Target, cytochrome c from Siphonobacter: MNKTLLPLLGLVAALFVGTDASAQSKTDPPAEIKALLEKNICLTCHKVNERLVGPAYTDVAKKKYKPEQIVELIYKPKPSNWPGYPPMAPMTQVPKEDAMKIAKWIVSLNAPAKKK

Starting binder: QYPPMDKQLFKDLKEAIKKMKKRVKTKKQRKSYKKLKKLFDKLEKVYKEKGEEELDKEEIQEFYDEHNKLLQLLQ

The structures and binding effects described here, however plausible, are computed predictions rather than measurements.

## Design 1

Problem: How would you characterise the impact of E15K+R23P on the starting binder's bound state?

Solution: It is predicted to be destabilised, so the start remains the best design so far. In binder helix 1, Glu15 forms a salt bridge with target Lys47, while Arg23 hydrogen-bonds to target Glu38's backbone. The variant cannot be placed reliably. Charge repulsion from lysine or helix distortion by proline could be responsible.

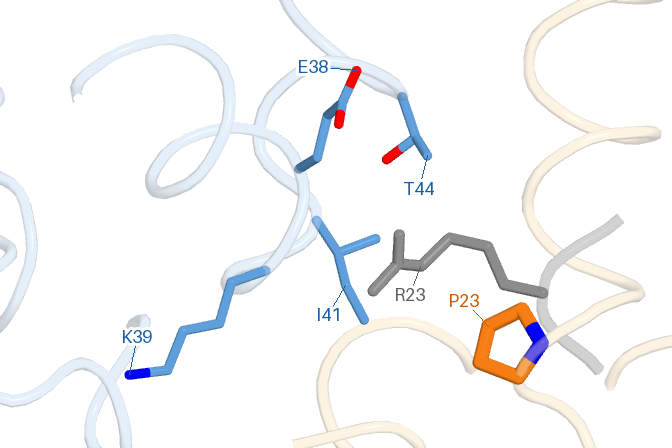
R23P near target Glu38 and Ile41, with the old side chain gray, the new one orange and target residues blue. In every panel, a dashed line is a polar contact in that particular model; a bond that most other predictions lack is treated as absent in the text.

## Design 2

Problem: True or false: relative to the best design so far, P3G would favor binding.

Solution: False; it is predicted to disfavor binding. Pro3, in the binder's opening loop, rests against target Gly84, Tyr85 and Pro86. With glycine, no dependable complex emerges, perhaps because the ring's nonpolar surface and rigidity are gone.

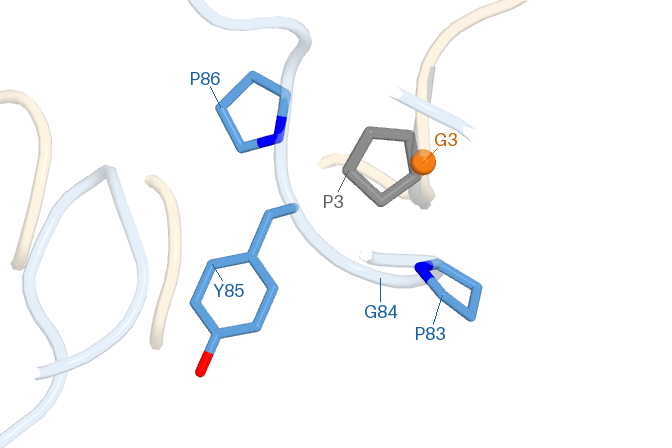
P3G beside target Gly84, Tyr85 and Pro86.

## Design 3

Problem: Does K19R make the binder bind better?

Solution: No, predicted binding stays about the same, and Lys19 stays. Arginine keeps this helix 1 position's hydrogen bond to target Leu43's backbone and reaches target Leu52. However, it crowds the like-charged target Lys47, whose salt bridge to binder Glu15 disappears. Gains and losses may cancel.

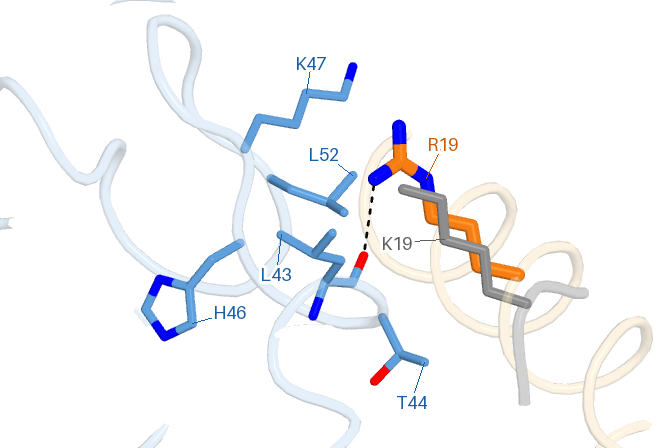
K19R near target Leu43, Thr44, Lys47 and Leu52.

## Design 4

Problem: What does A16Y do to the bound state?

Solution: It is predicted to be strongly destabilised. Ala16, in binder helix 1, just grazes target Thr44 and Val53. The tyrosine variant has no reliable placement, suggesting too little room for a ring.

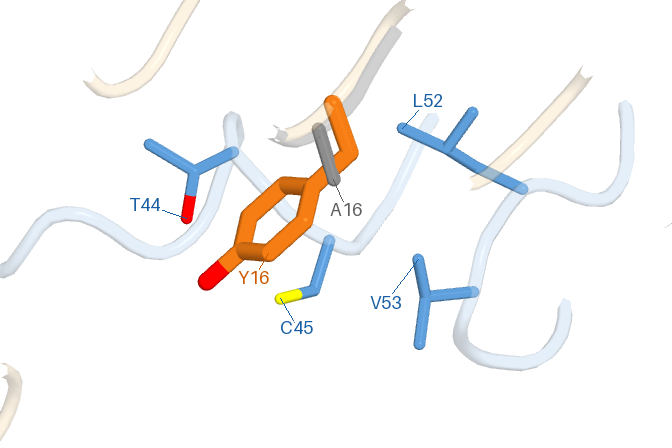
A16Y laid onto the earlier design's pose, near target Thr44 and Val53.

## Design 5

Problem: True or false: A16I+R23F would favor binding.

Solution: False; predicted binding is far worse, with no trustworthy bound arrangement. Isoleucine may overfill the space beside target Thr44 and Val53, and phenylalanine cannot replace Arg23's hydrogen bond to target Glu38. Their effects cannot be separated.

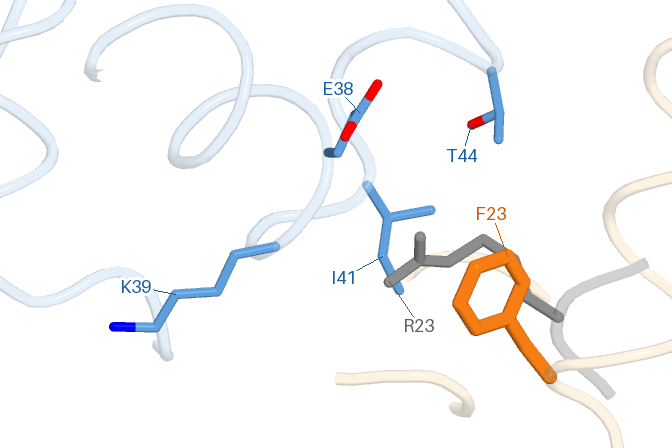
R23F near target Glu38 and Ile41.

## Design 6

Problem: Does K18D improve binding?

Solution: Yes, predicted binding goes up, and the edit is kept. Neither side chain at this helix 1 position steadily touches the target, so contacts do not explain the gain.

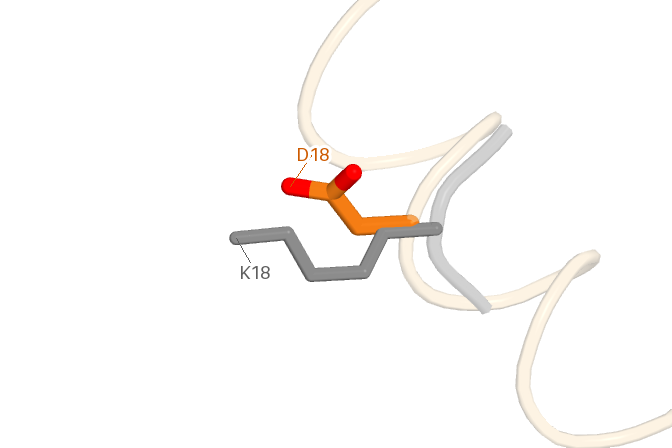
K18D, with no target residue close enough to draw.

## Design 7

Problem: How does E52S affect the bound state?

Solution: It is predicted to be essentially unaltered, and the edit is not kept. This binder loop position has no lasting target contact as either glutamate or serine.

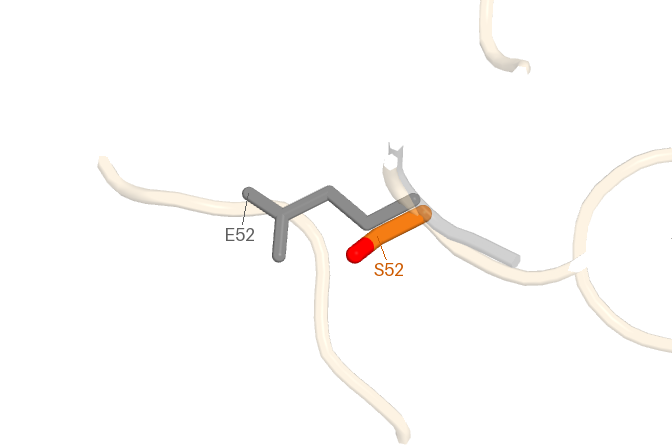
E52S, with no target residue within drawing range.

## Design 8

Problem: True or false: N68H would favor binding over the best design so far.

Solution: True, as predicted, and His68 carries forward. Asn68, in binder helix 3, touches target Ala89. Histidine keeps that contact, lies against target Pro87 and hydrogen-bonds to its backbone. A polar ring seems suited to offering both surface and a hydrogen-bond donor.

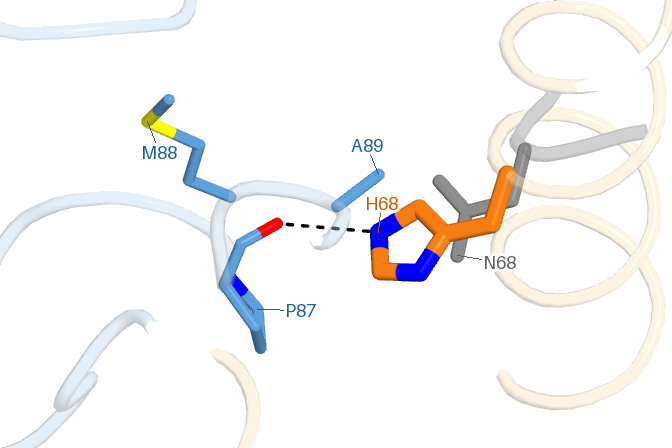
N68H beside target Pro87, Met88 and Ala89.

## Design 9

Problem: Does H67F+L71I make the binder bind better?

Solution: Yes, predicted binding rises, and both helix 3 edits are kept. Binder His67 and Leu71 only brush the target. Now Phe67 meets target Cys45, Ile71 nestles against target Ile41, Ala89 and Met91, and binder Ala16 settles onto target Thr44. A snugger hydrophobic fit probably helps, though neither edit can take sole credit.

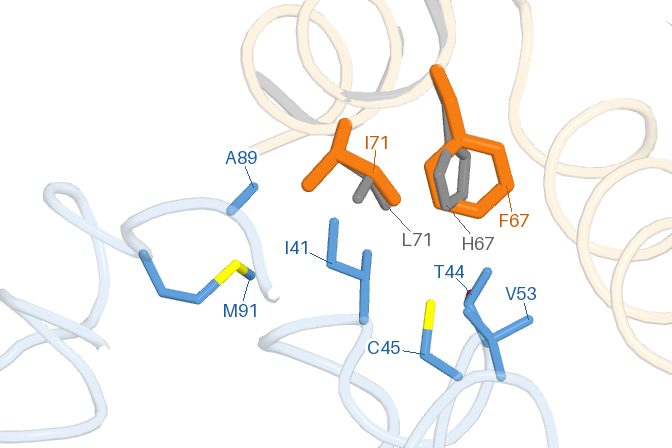
H67F+L71I near target Ile41, Cys45, Ala89 and Met91.

## Design 10

Problem: How would you characterise the impact of R23F+H68F on the bound state?

Solution: It is predicted to be destabilised. Binder Phe23 touches target Ile41 and Thr44, and binder Phe68 still covers target Pro87 and Ala89. But the backbone hydrogen bonds to target Glu38 and Pro87 vanish, a loss that a new salt bridge from binder Lys22 to Glu38 apparently cannot offset.

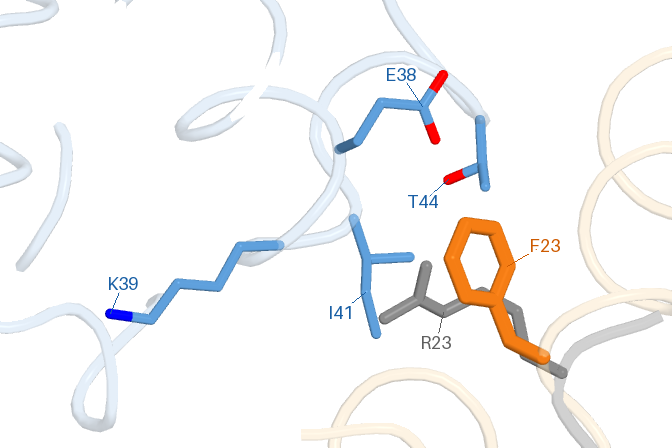
R23F beside target Glu38, Ile41 and Thr44.

## Design 11

Problem: True or false: Y2P+H68N would favor binding.

Solution: False; it is predicted to disfavor binding strongly. Binder Tyr2, in the opening loop, and His68 both lean on target Pro87. Proline loses touch with the target, while asparagine hydrogen-bonds to Pro87's backbone without lying against it. Uncovering that proline plausibly accounts for the decline.

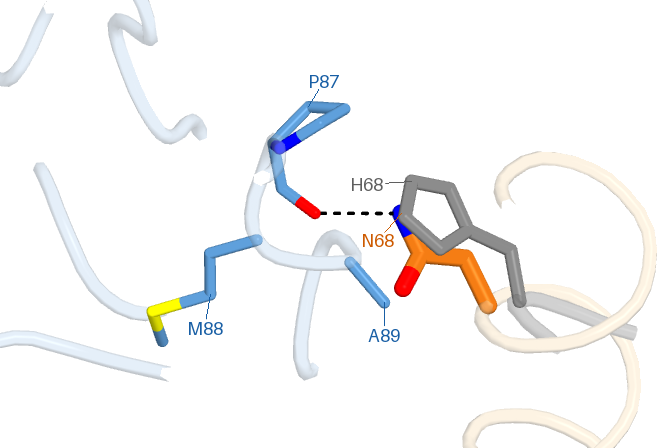
H68N near target Pro87 and Ala89.

## Design 12

Problem: Does L13M+I71R+Q75H improve binding?

Solution: No, predicted binding is far worse. In binder helix 1, Met13 keeps leucine's contact with target Val53 and adds Pro86. Binder Arg71 retains target Met91 but loses Ile41 and Ala89. At the binder's end, His75 trades glutamine's backbone hydrogen bonds to target Pro90, Thr92 and Gln93 for one to Asn40. A charge in the nonpolar patch at binder position 71 is a likely, though unisolated, cause.

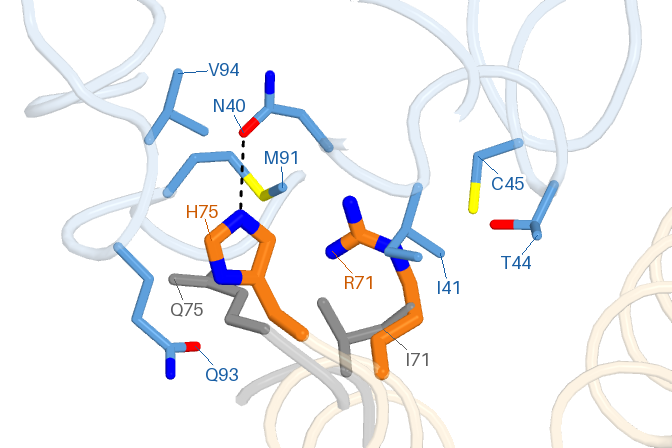
I71R+Q75H near target Asn40, Ile41, Met91 and Gln93.

## Design 13

Problem: What does Y2V+D12Q+L13F do to the bound state?

Solution: It is predicted to be greatly destabilised. Binder Val2 loses tyrosine's hold on target Pro87. In helix 1, neutral Gln12 still touches target Arg51 but lacks aspartate's salt bridge. Binder Phe13 adds target Pro86, and binder Tyr64 reaches Pro87, seemingly without compensating. No single edit can be blamed.

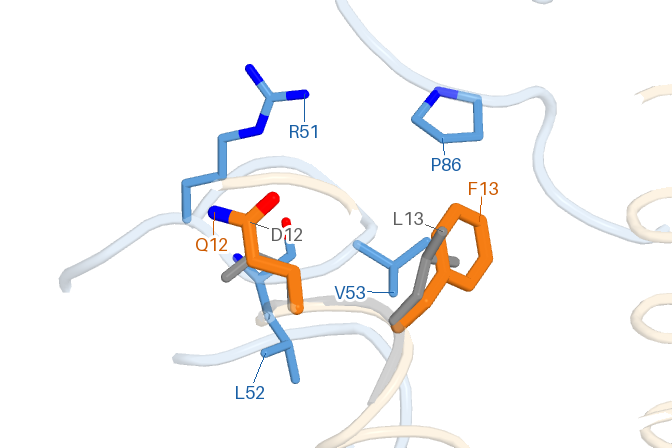
D12Q+L13F near target Arg51, Leu52, Val53 and Pro86.

## Design 14

Problem: True or false: I71Q would favor binding.

Solution: False; predicted binding weakens. Glutamine gives up isoleucine's close fit with target Ile41, Ala89 and Met91, and only skims the surface. Binder Ala16 also slips off target Thr44, and His68 no longer rests on target Pro87. A polar amide appears ill suited to this hydrophobic patch.

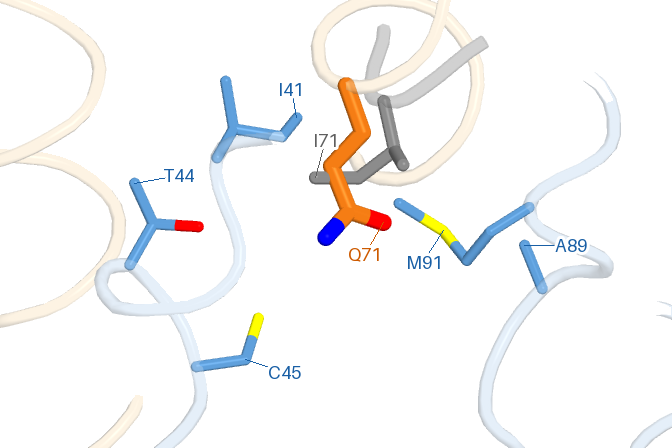
I71Q near target Ile41, Ala89 and Met91.

## Design 15

Problem: Does E54K+Q72I+Q75L make the binder bind better?

Solution: Yes, predicted binding improves, and all three edits are kept. Binder loop position 54 has no steady target contact either way. In helix 3, Ile72 drops glutamine's hydrogen bond to target Pro90 and makes only glancing contact. Binder Leu75 also forfeits backbone hydrogen bonds, but keeps target Met91 and Gln93 and adds Asn40 and Ile41. This wider nonpolar cover may explain the shared gain.

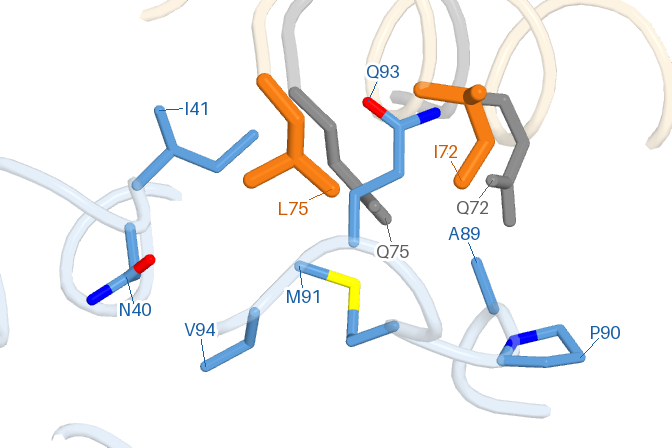
Q72I+Q75L near target Asn40, Ile41, Pro90, Met91 and Gln93.

## Design 16

Problem: How does L13I+L75V affect the bound state?

Solution: It is predicted to be strongly destabilised. Binder Ile13 hardly reaches target Val53, which leucine sits against, and the shorter Val75 loses target Met91. Both edits stay hydrophobic, so shape and reach probably matter.

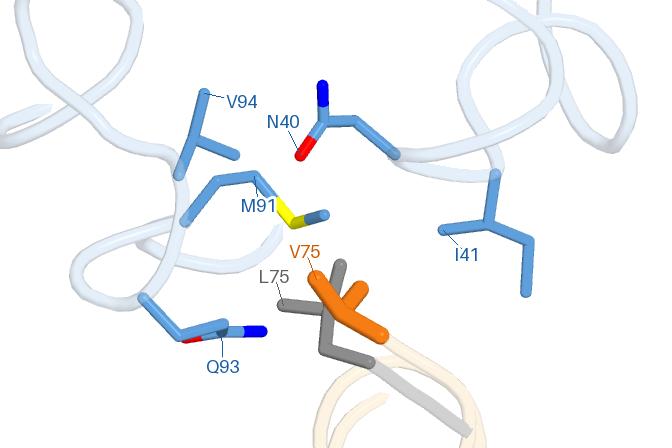
L75V near target Asn40, Ile41, Met91 and Gln93.

## Design 17

Problem: True or false: P3E would favor binding over the best design so far.

Solution: False; predicted binding is far worse. Glutamate keeps target Pro86 but loses Gly84 and Tyr85. As with glycine, the binder's loop seems to miss proline's compact, rigid ring.

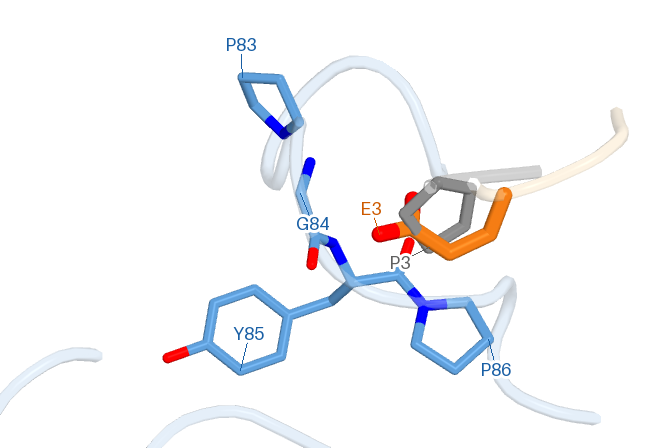
P3E beside target Gly84, Tyr85 and Pro86.

## What the predictions favor

The overall best is design 15, carrying K18D+E54K+H67F+N68H+L71I+Q72I+Q75L. It is predicted to bind far better than the start, with a confidently modelled interface.

Final binder: QYPPMDKQLFKDLKEAIDKMKKRVKTKKQRKSYKKLKKLFDKLEKVYKEKGEEKLDKEEIQEFYDEFHKLIILLL

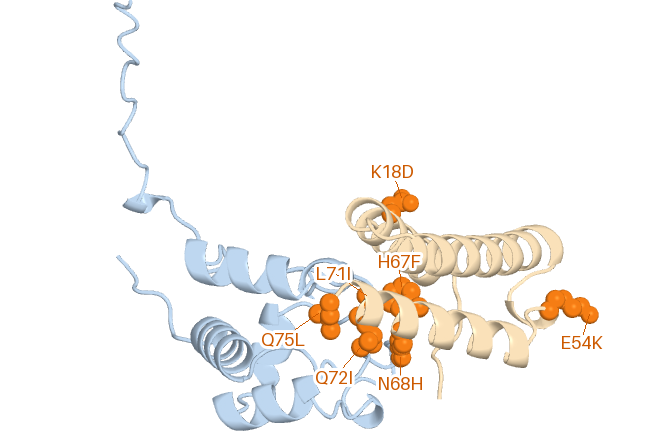
The final complex, with the target pale blue, the binder pale orange and side chains that differ from the start as orange spheres.

The predictions favor rings against the target's Gly84–Pro87 loop: binder Pro3, Tyr2 and His68, the last also donating a backbone hydrogen bond. Around target Ile41, Cys45 and Met91, they favor well-fitted hydrophobic side chains in binder Phe67, Ile71 and Leu75.

Along binder helix 1, they favor a small Ala16, Leu13 against target Val53, and acidic Asp12 and Glu15 opposite target Arg51 and Lys47. Binder Lys19 and Arg23 supply hydrogen bonds to the target's backbone. Asp18 is also favored, for reasons the contacts leave open.

The clearest things to avoid are bulk at binder position 16, polarity at 71 and replacing Pro3. Removing the salt bridges, dropping Tyr2 or Arg23, or shortening Leu75 also looks unfavorable, though that evidence comes from combined edits.